The starting design was a 63-residue minibinder whose two helices lay against a largely helical face of hemerythrin from an unclassified Treponema. All structures and binding effects described here were computed, and none was measured.

Target sequence: MAFIEWSEQFSVDIASIDEQHRHLVELINKLHGAMMAKESHLVLDEIINELIAYTFVHFNTEEEFFSQFGYPEAENHMTEHRQFIEKVDSFHRDFVAKKIGVSVGILDFLTDWLKSHILNRDKAYGPFLRANMA

Starting design: SMSRPEIRVMLAILAGFLAMTAYFERRLEDNDDDDRSRRLRRAFRRLAEYNRELFRRLLRELQ

Here is the predicted structure of the unmutated complex.
């Protein structure tokens, strides 16, 4: 059973965004599985780099949609993106320096942040973007 | 399935990412970076391969 199960409640009814959200869930599950399997620091770092890189791609995708269609709450949304990037960057630097490992606490943070962001921020833009793309 | 306006936005985003990745690959061979930066760039390179396939697929859907 996967650590995070995808559910229709996460859908924002924009296919490209839903696909990216599914992939983020998949990457968190991959990191969880690697931690539970006690994979090496190098293997864990590779997955963390995949997650960071894809997070950048995903946030840039949303922000480009906001820019092209003039989403009124874009600045608040982008502030949450910057705050998350800062926290993940800080974690990653400490991880690479071997000051910390991948823990249940880190995985709970990533999971809770992603679920809350999708349910509270991303779902809010769905109707706006769909109407303006029609 | 995606609407045509959504596909057009995604194609523009993907084209920008692919161009940026190709530019960085040419430039970064000339610069030594720490291990953290090098590993992150490798992850972006793998994403470029994935994004190239996605770009081709979406382009076919517009046709």
């Amino acid at each position: 059973m996967a650590f995070i199960e995808w559910s229709e409640q996460f859908s924002v009814d924009i296919a490209s965004i839903d696909e990216q959200h599914r992939h983020l869930v998949e990457l968190i599950n991959k990191l969880h599985g690697a931690m539970m399997a006690k994979e090496s620091h190098l293997v864990l770092d590779e997955i963390i780099n995949e997650l960071i890189a894809y997070t950048f791609v995903h946030f840039n995708t949303e922000e480009e949609f906001f820019s092209q269609f003039g989403y009124p709450e874009a600045e608040n949304h982008m502030t949450e993106h910057r705050q998350f990037i800062e926290k993940v960057d800080s974690f990653h630097r400490d991880f690479v320096a071997k000051k910390i490992g991948v823990s249940v606490g880190i995985l709970d943070f990533l999971t809770d942040w992603l679920k809350s962001h999708i349910l509270n921020r991303d779902k809010a833009y769905g109707p706006f973007l769909r109407a303006n793309m029609a | 399935s995606m609407s045509r306006p959504e596909i057009r936005v995604m194609l523009a985003i993907l084209a920008g990412f692919l161009a940026m990745t190709a530019y960085f690959e040419r430039r970064l061979e000339d610069n030594d970076d720490d291990d953290r930066s090098r590993r992150l760039r490798r992850a972006f390179r793998r994403l470029a391969e994935y994004n190239r396939e996605l770009f081709r697929r979406l382009l076919r859907e517009l046709q």

At the binder's N-terminal end, M2 rested on target S16, and E6 hydrogen-bonded to target A15 and S16. Along helix 1, V9, M10, I13 and F17 covered a strip of the target that included V57, T61, F65 and F69. Helix 2 placed L40, A43, F44 and L47 against the target surface from N49 to F56, while its arginines R36, R39, R42 and R46 formed salt bridges with target D89, D45, E46 and E50, respectively. Each variant was made from, and compared with, the best design so far, called the template. All substitutions were in the binder.

The first variant combined F17→M, F44→M and R46→E. F17 had touched target V57, F44 had lain against target A53 and F56, and R46 had paired with target E50. Predicted affinity decreased sharply, and the binder could not be placed reliably. Losing two aromatic rings and setting a carboxylate opposite target E50 were both plausible causes, but their effects could not be separated.

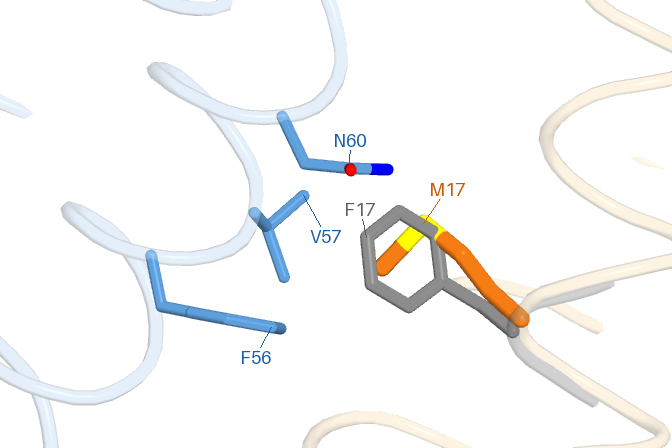
F17→M on the template's pose near target F56, V57 and N60, with the old side chain in gray, the new one in orange and target residues in blue. These views use one predicted model apiece and draw its polar contacts as dashes; the text counts only contacts that most of the models share.

P5→M, R39→L and F44→V altered a helix 1 proline that grazed target M133, the arginine paired with target D45, and the ring on target A53 and F56. This variant was a far poorer predicted binder, with no dependable binding geometry. Leucine could not form a salt bridge and valine lacked the reach of phenylalanine, so helix 2 may have lost two kinds of support at once.

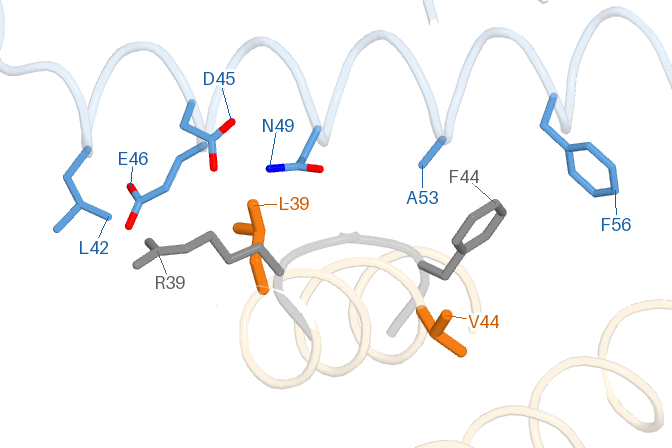
R39→L and F44→V on the template's pose, with target L42, D45, E46, N49, A53 and F56.

Within helix 2, R42→E, R46→H and L47→K replaced the partners of target E46 and E50 and a leucine that sat on target A53 and Y54. Predicted binding was much weaker, and the position of the binder became uncertain. The combination probably mismatched the surface, withdrawing positive charge from an acidic patch and adding it over a nonpolar one.

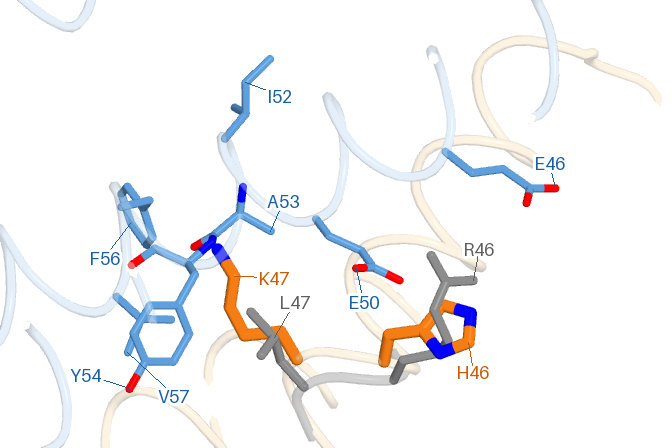
L47→K and R46→H on the template's pose, near target residues including E46, E50, A53 and Y54.

Another variant carried F17→Y, L40→H and A43→H. F17 had contacted target V57, L40 target N49 and I52, and A43 target N49. The result was a large predicted loss, and no trustworthy arrangement emerged. Polar imidazole rings may have fitted badly where aliphatic side chains had met the target helix, although the added tyrosine hydroxyl could also have contributed.

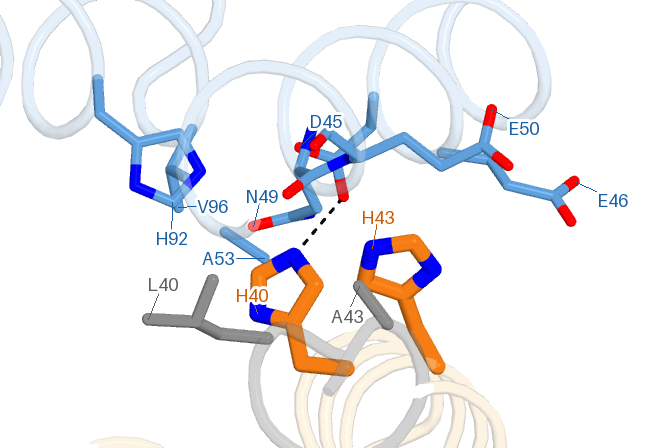
A43→H and L40→H, near target residues including D45, N49, A53 and H92.

The single substitution I13→T changed a helix 1 residue that lay against target T61, E64 and F65. Predicted affinity increased greatly, and this variant became the template. T13 contacted target N60 and T61. Binder V9 and A12 gained contact with target E64, while V9 left target F69 and M10 left target F65. A smaller side chain bearing a hydroxyl probably suited these partly polar surroundings and let the helix settle differently.

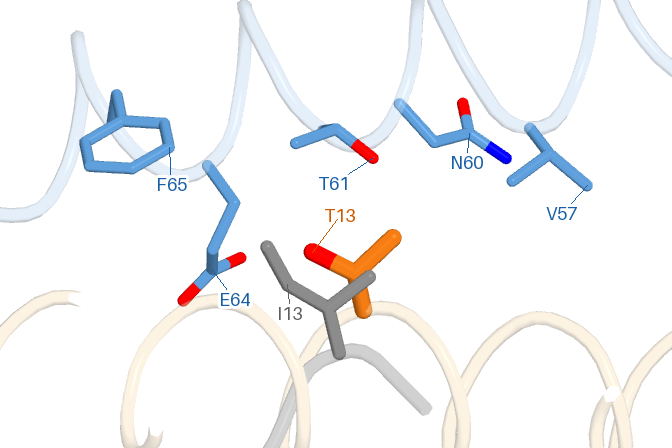
I13→T, with target V57, N60, T61, E64 and F65.

With T13 in place, L47→V shortened a helix 2 side chain that now reached target A53, Y54 and V57. The variant was predicted to bind worse. Valine retained only target A53, suggesting that in this pose the length of leucine was needed to cover the nonpolar patch.

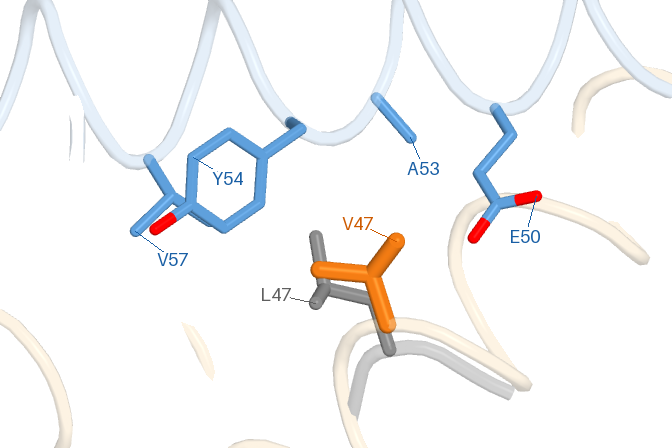
L47→V, with target E50, A53, Y54 and V57.

V9→R replaced a helix 1 valine in contact with target E64 and F65. Predicted binding was far weaker, and the complex was too uncertain for contacts to be assigned. Despite the nearby glutamate, a long, charged side chain may have been hard to accommodate where a compact one had met the target's aromatic ring.

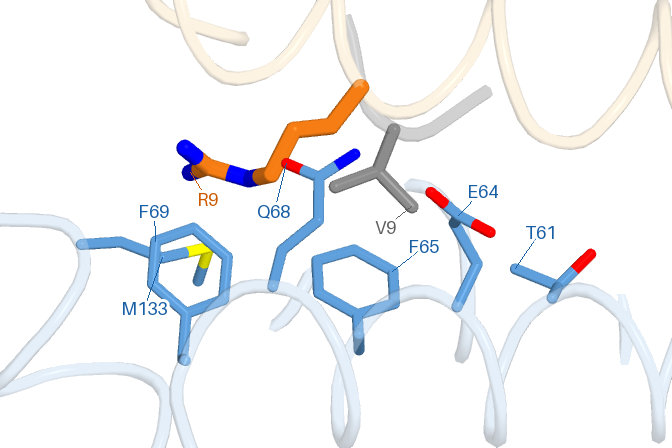
V9→R on the template's pose, near target residues including E64, F65 and F69.

L47→V was then combined with F24→Q and N51→E. L47 had covered target A53, Y54 and V57, whereas F24 on helix 1 had no persistent partner and N51 on helix 2 only brushed target V57. Predicted affinity was essentially unchanged, and the template was retained. V47 again touched only target A53, E51 grazed target Y54, and Q24 stayed out of regular contact. These contacts did not explain why the earlier cost of L47→V had disappeared.

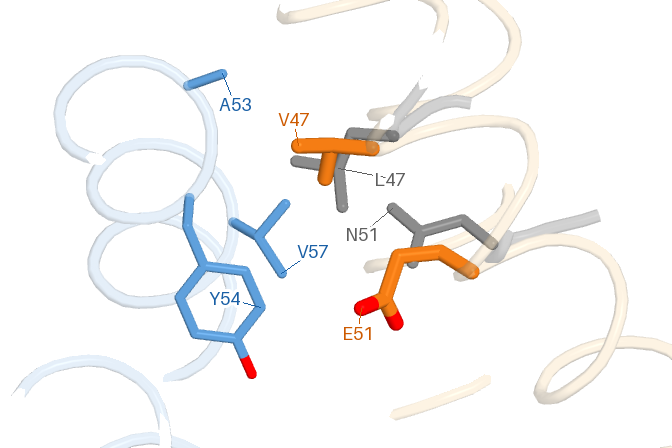
L47→V and N51→E, with target A53, Y54 and V57.

R39→K exchanged the helix 2 arginine that bridged to target D45 and leaned on target L42. The variant was predicted to bind much worse and had no well-defined placement. Since the charge was preserved, the loss pointed to the greater reach of arginine, or to the paired hydrogen bonds that its guanidinium group can offer a carboxylate.

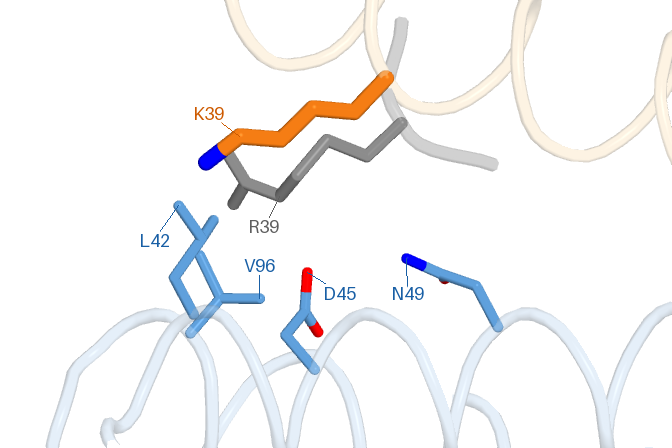
R39→K on the template's pose, with target L42, D45, N49 and V96.

Near the beginning of helix 1, P5→R replaced a proline resting on target M133. A large predicted loss followed. R5 only skimmed target M133 and A134, and the binder moved. Its M10 gained target E19 and its T13 hydrogen-bonded to target S16, but M2 left target S16, and E6 lost both target I14 and its hydrogen bond to the backbone of target A15. Proline's rigidity may have helped to hold the N-terminal end in place.

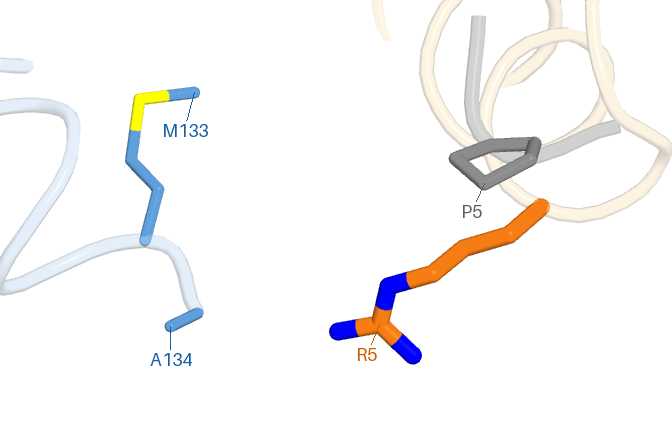
P5→R beside target M133 and A134, with the template laid onto the new pose.

The next variant joined F17→A and M20→V on helix 1 with L47→V on helix 2. F17 had touched target V57, M20 had made no lasting contact, and L47 had spanned target A53, Y54 and V57. It was a better predicted binder, and all three substitutions entered the template. In a shifted pose, A17 scarcely reached target V57, but V20 met target V57 and N60, and V47 held target A53 and Y54. Binder M2 moved from target S16 to A15, M10 also gained A15, and T13 gained target S16, while P5 left target M133. Smaller side chains may have allowed the helices to reseat, with position 20 taking over from position 17. No single substitution could be credited, and L47→V alone had been unfavorable.

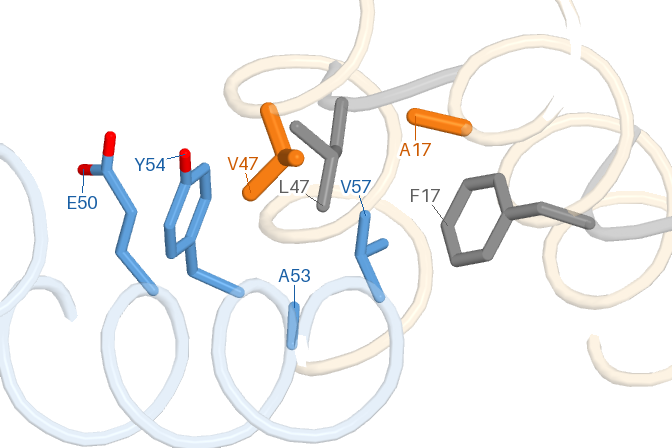
L47→V and F17→A, with target E50, A53, Y54 and V57.

On this template, Y50→R replaced a helix 2 tyrosine that hydrogen-bonded to target E19 and lay against target H23 and Y54. Predicted binding stayed about the same, and the substitution was not kept. R50 formed a salt bridge with target E19 and both touched and hydrogen-bonded to target H23, but lost target Y54. The new polar interactions apparently balanced the lost aromatic packing.

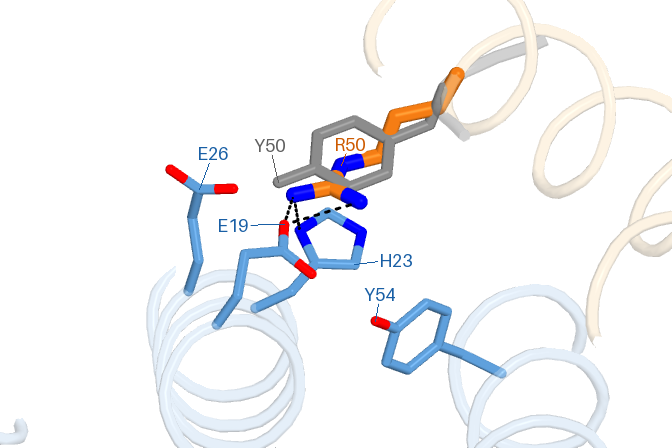
Y50→R, with target E19, H23, E26 and Y54.

S37→A changed a helix 2 serine that had no consistent contact with the target. There was no appreciable predicted gain or loss, so the template stood. Alanine likewise found no partner, as might be expected at a position outside the interface.

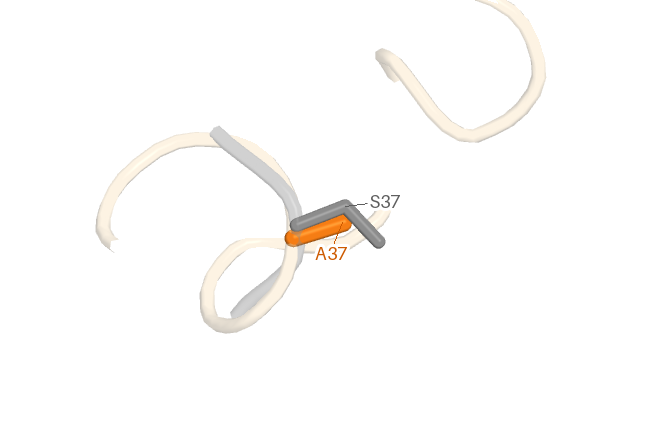
S37→A, with no target residue close enough to be drawn.

M2→A, R36→I and V47→T affected three separate regions. M2, in the N-terminal loop, had touched target A15, and V47 had sat on target A53 and Y54. R36 had paired with target D89 and hydrogen-bonded to target H92, though close to the like charge of target R93. Predicted affinity decreased steeply. I36 made no stable contact, A2 only grazed target A15, and T47 touched target A53, Y54 and V57. As the binder shifted, E6 bonded to the backbone of target A15 and S16, but M10, T13 and V20 lost target A15, S16 and V57, respectively. Removal of the R36 interactions was a likely contributor, although it was not tested alone.

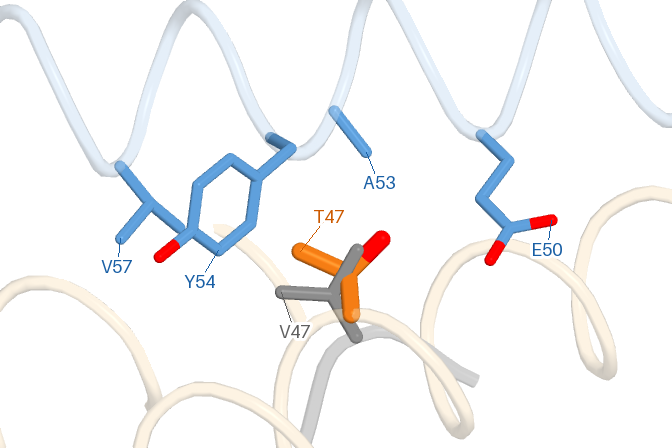
V47→T, with target E50, A53, Y54 and V57.

Y50→R was also paired with F24→Q and E25→R on helix 1. In this template F24 contacted target F56, E25 had no regular partner, and Y50 engaged target E19, H23 and Y54. The variant was a much poorer predicted binder. Q24 still touched target F56, R25 remained unengaged, and R50 bridged to target E19 and E26 while resting on H23. The pose changed, with binder T13 leaving target S16 and T61 for F65. Because Y50→R alone had been neutral, the loss probably involved the helix 1 substitutions or their combination with it, perhaps through removal of the ring facing target F56.

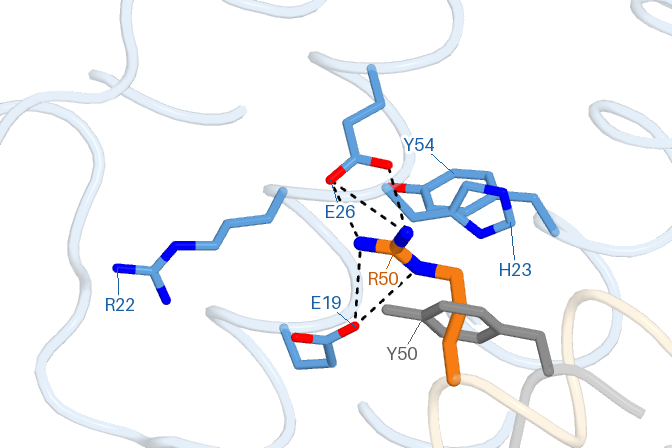
Y50→R, with target E19, R22, H23, E26 and Y54.

F44→I changed only the helix 2 ring that lay on target A53 and F56. Predicted binding was far weaker. I44 failed to maintain contact with the target, and the binder was displaced. Its M2 and E6 gained contacts around target S16, while M10, T13 and V20 lost target A15, S16 and V57, respectively. Hydrophobicity alone seemed insufficient here, presumably because the branched side chain lacked the length and flat face of phenylalanine.

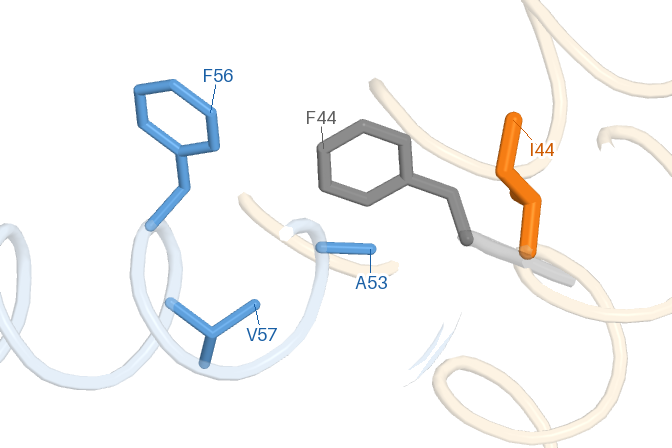
F44→I, with target A53, F56 and V57.

T13→R replaced the helix 1 threonine lying against target S16 and T61. The variant was predicted to bind far worse. R13 kept target S16 but exchanged T61 for F65. Together with the earlier result for I13→T, this suggested that the site suited a compact polar residue better than either a larger hydrophobic one or a long, charged one.

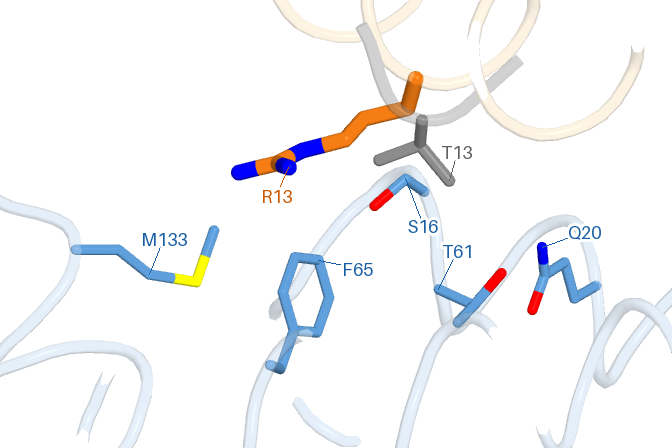
T13→R, with target S16, Q20, T61, F65 and M133.

The best design overall therefore carried I13→T, F17→A, M20→V and L47→V. It was a far better predicted binder than the starting design, and its interface was modelled with confidence.

Final design: SMSRPEIRVMLATLAGALAVTAYFERRLEDNDDDDRSRRLRRAFRRVAEYNRELFRRLLRELQ

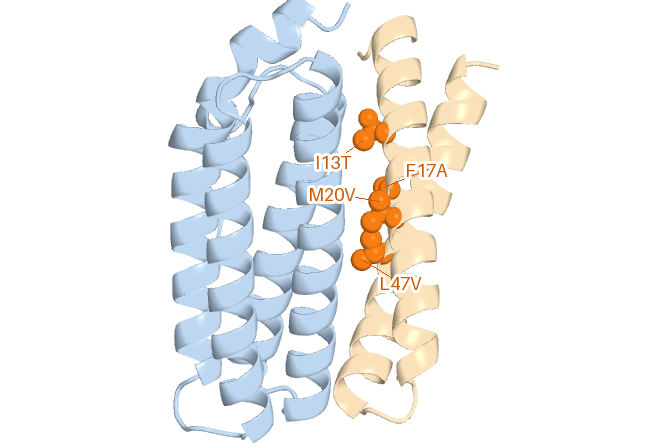
The final complex, with the target in pale blue, the binder in pale orange and the side chains that differ from the start as orange spheres.

For this target, the predictions favored a small threonine at binder position 13 against target T61, a phenylalanine at 44 against target A53 and F56, and an arginine at 39 facing target D45, each supported by a single substitution. Evidence from combined substitutions was less direct, but was consistent with keeping arginines at 36 and 46 near target D89 and E50, aliphatic residues at 40 and 43, and a ring at 24 beside target F56. Alanine at 17 and valines at 20 and 47 were favored as a set around target A53, Y54 and V57, while position 50 accepted either tyrosine or arginine opposite target E19 when changed alone. The predictions argued against arginine at binder positions 5, 9 and 13, against shortening L47 in isolation, and against assuming that lysine could stand in for R39 or another hydrophobic residue for F44.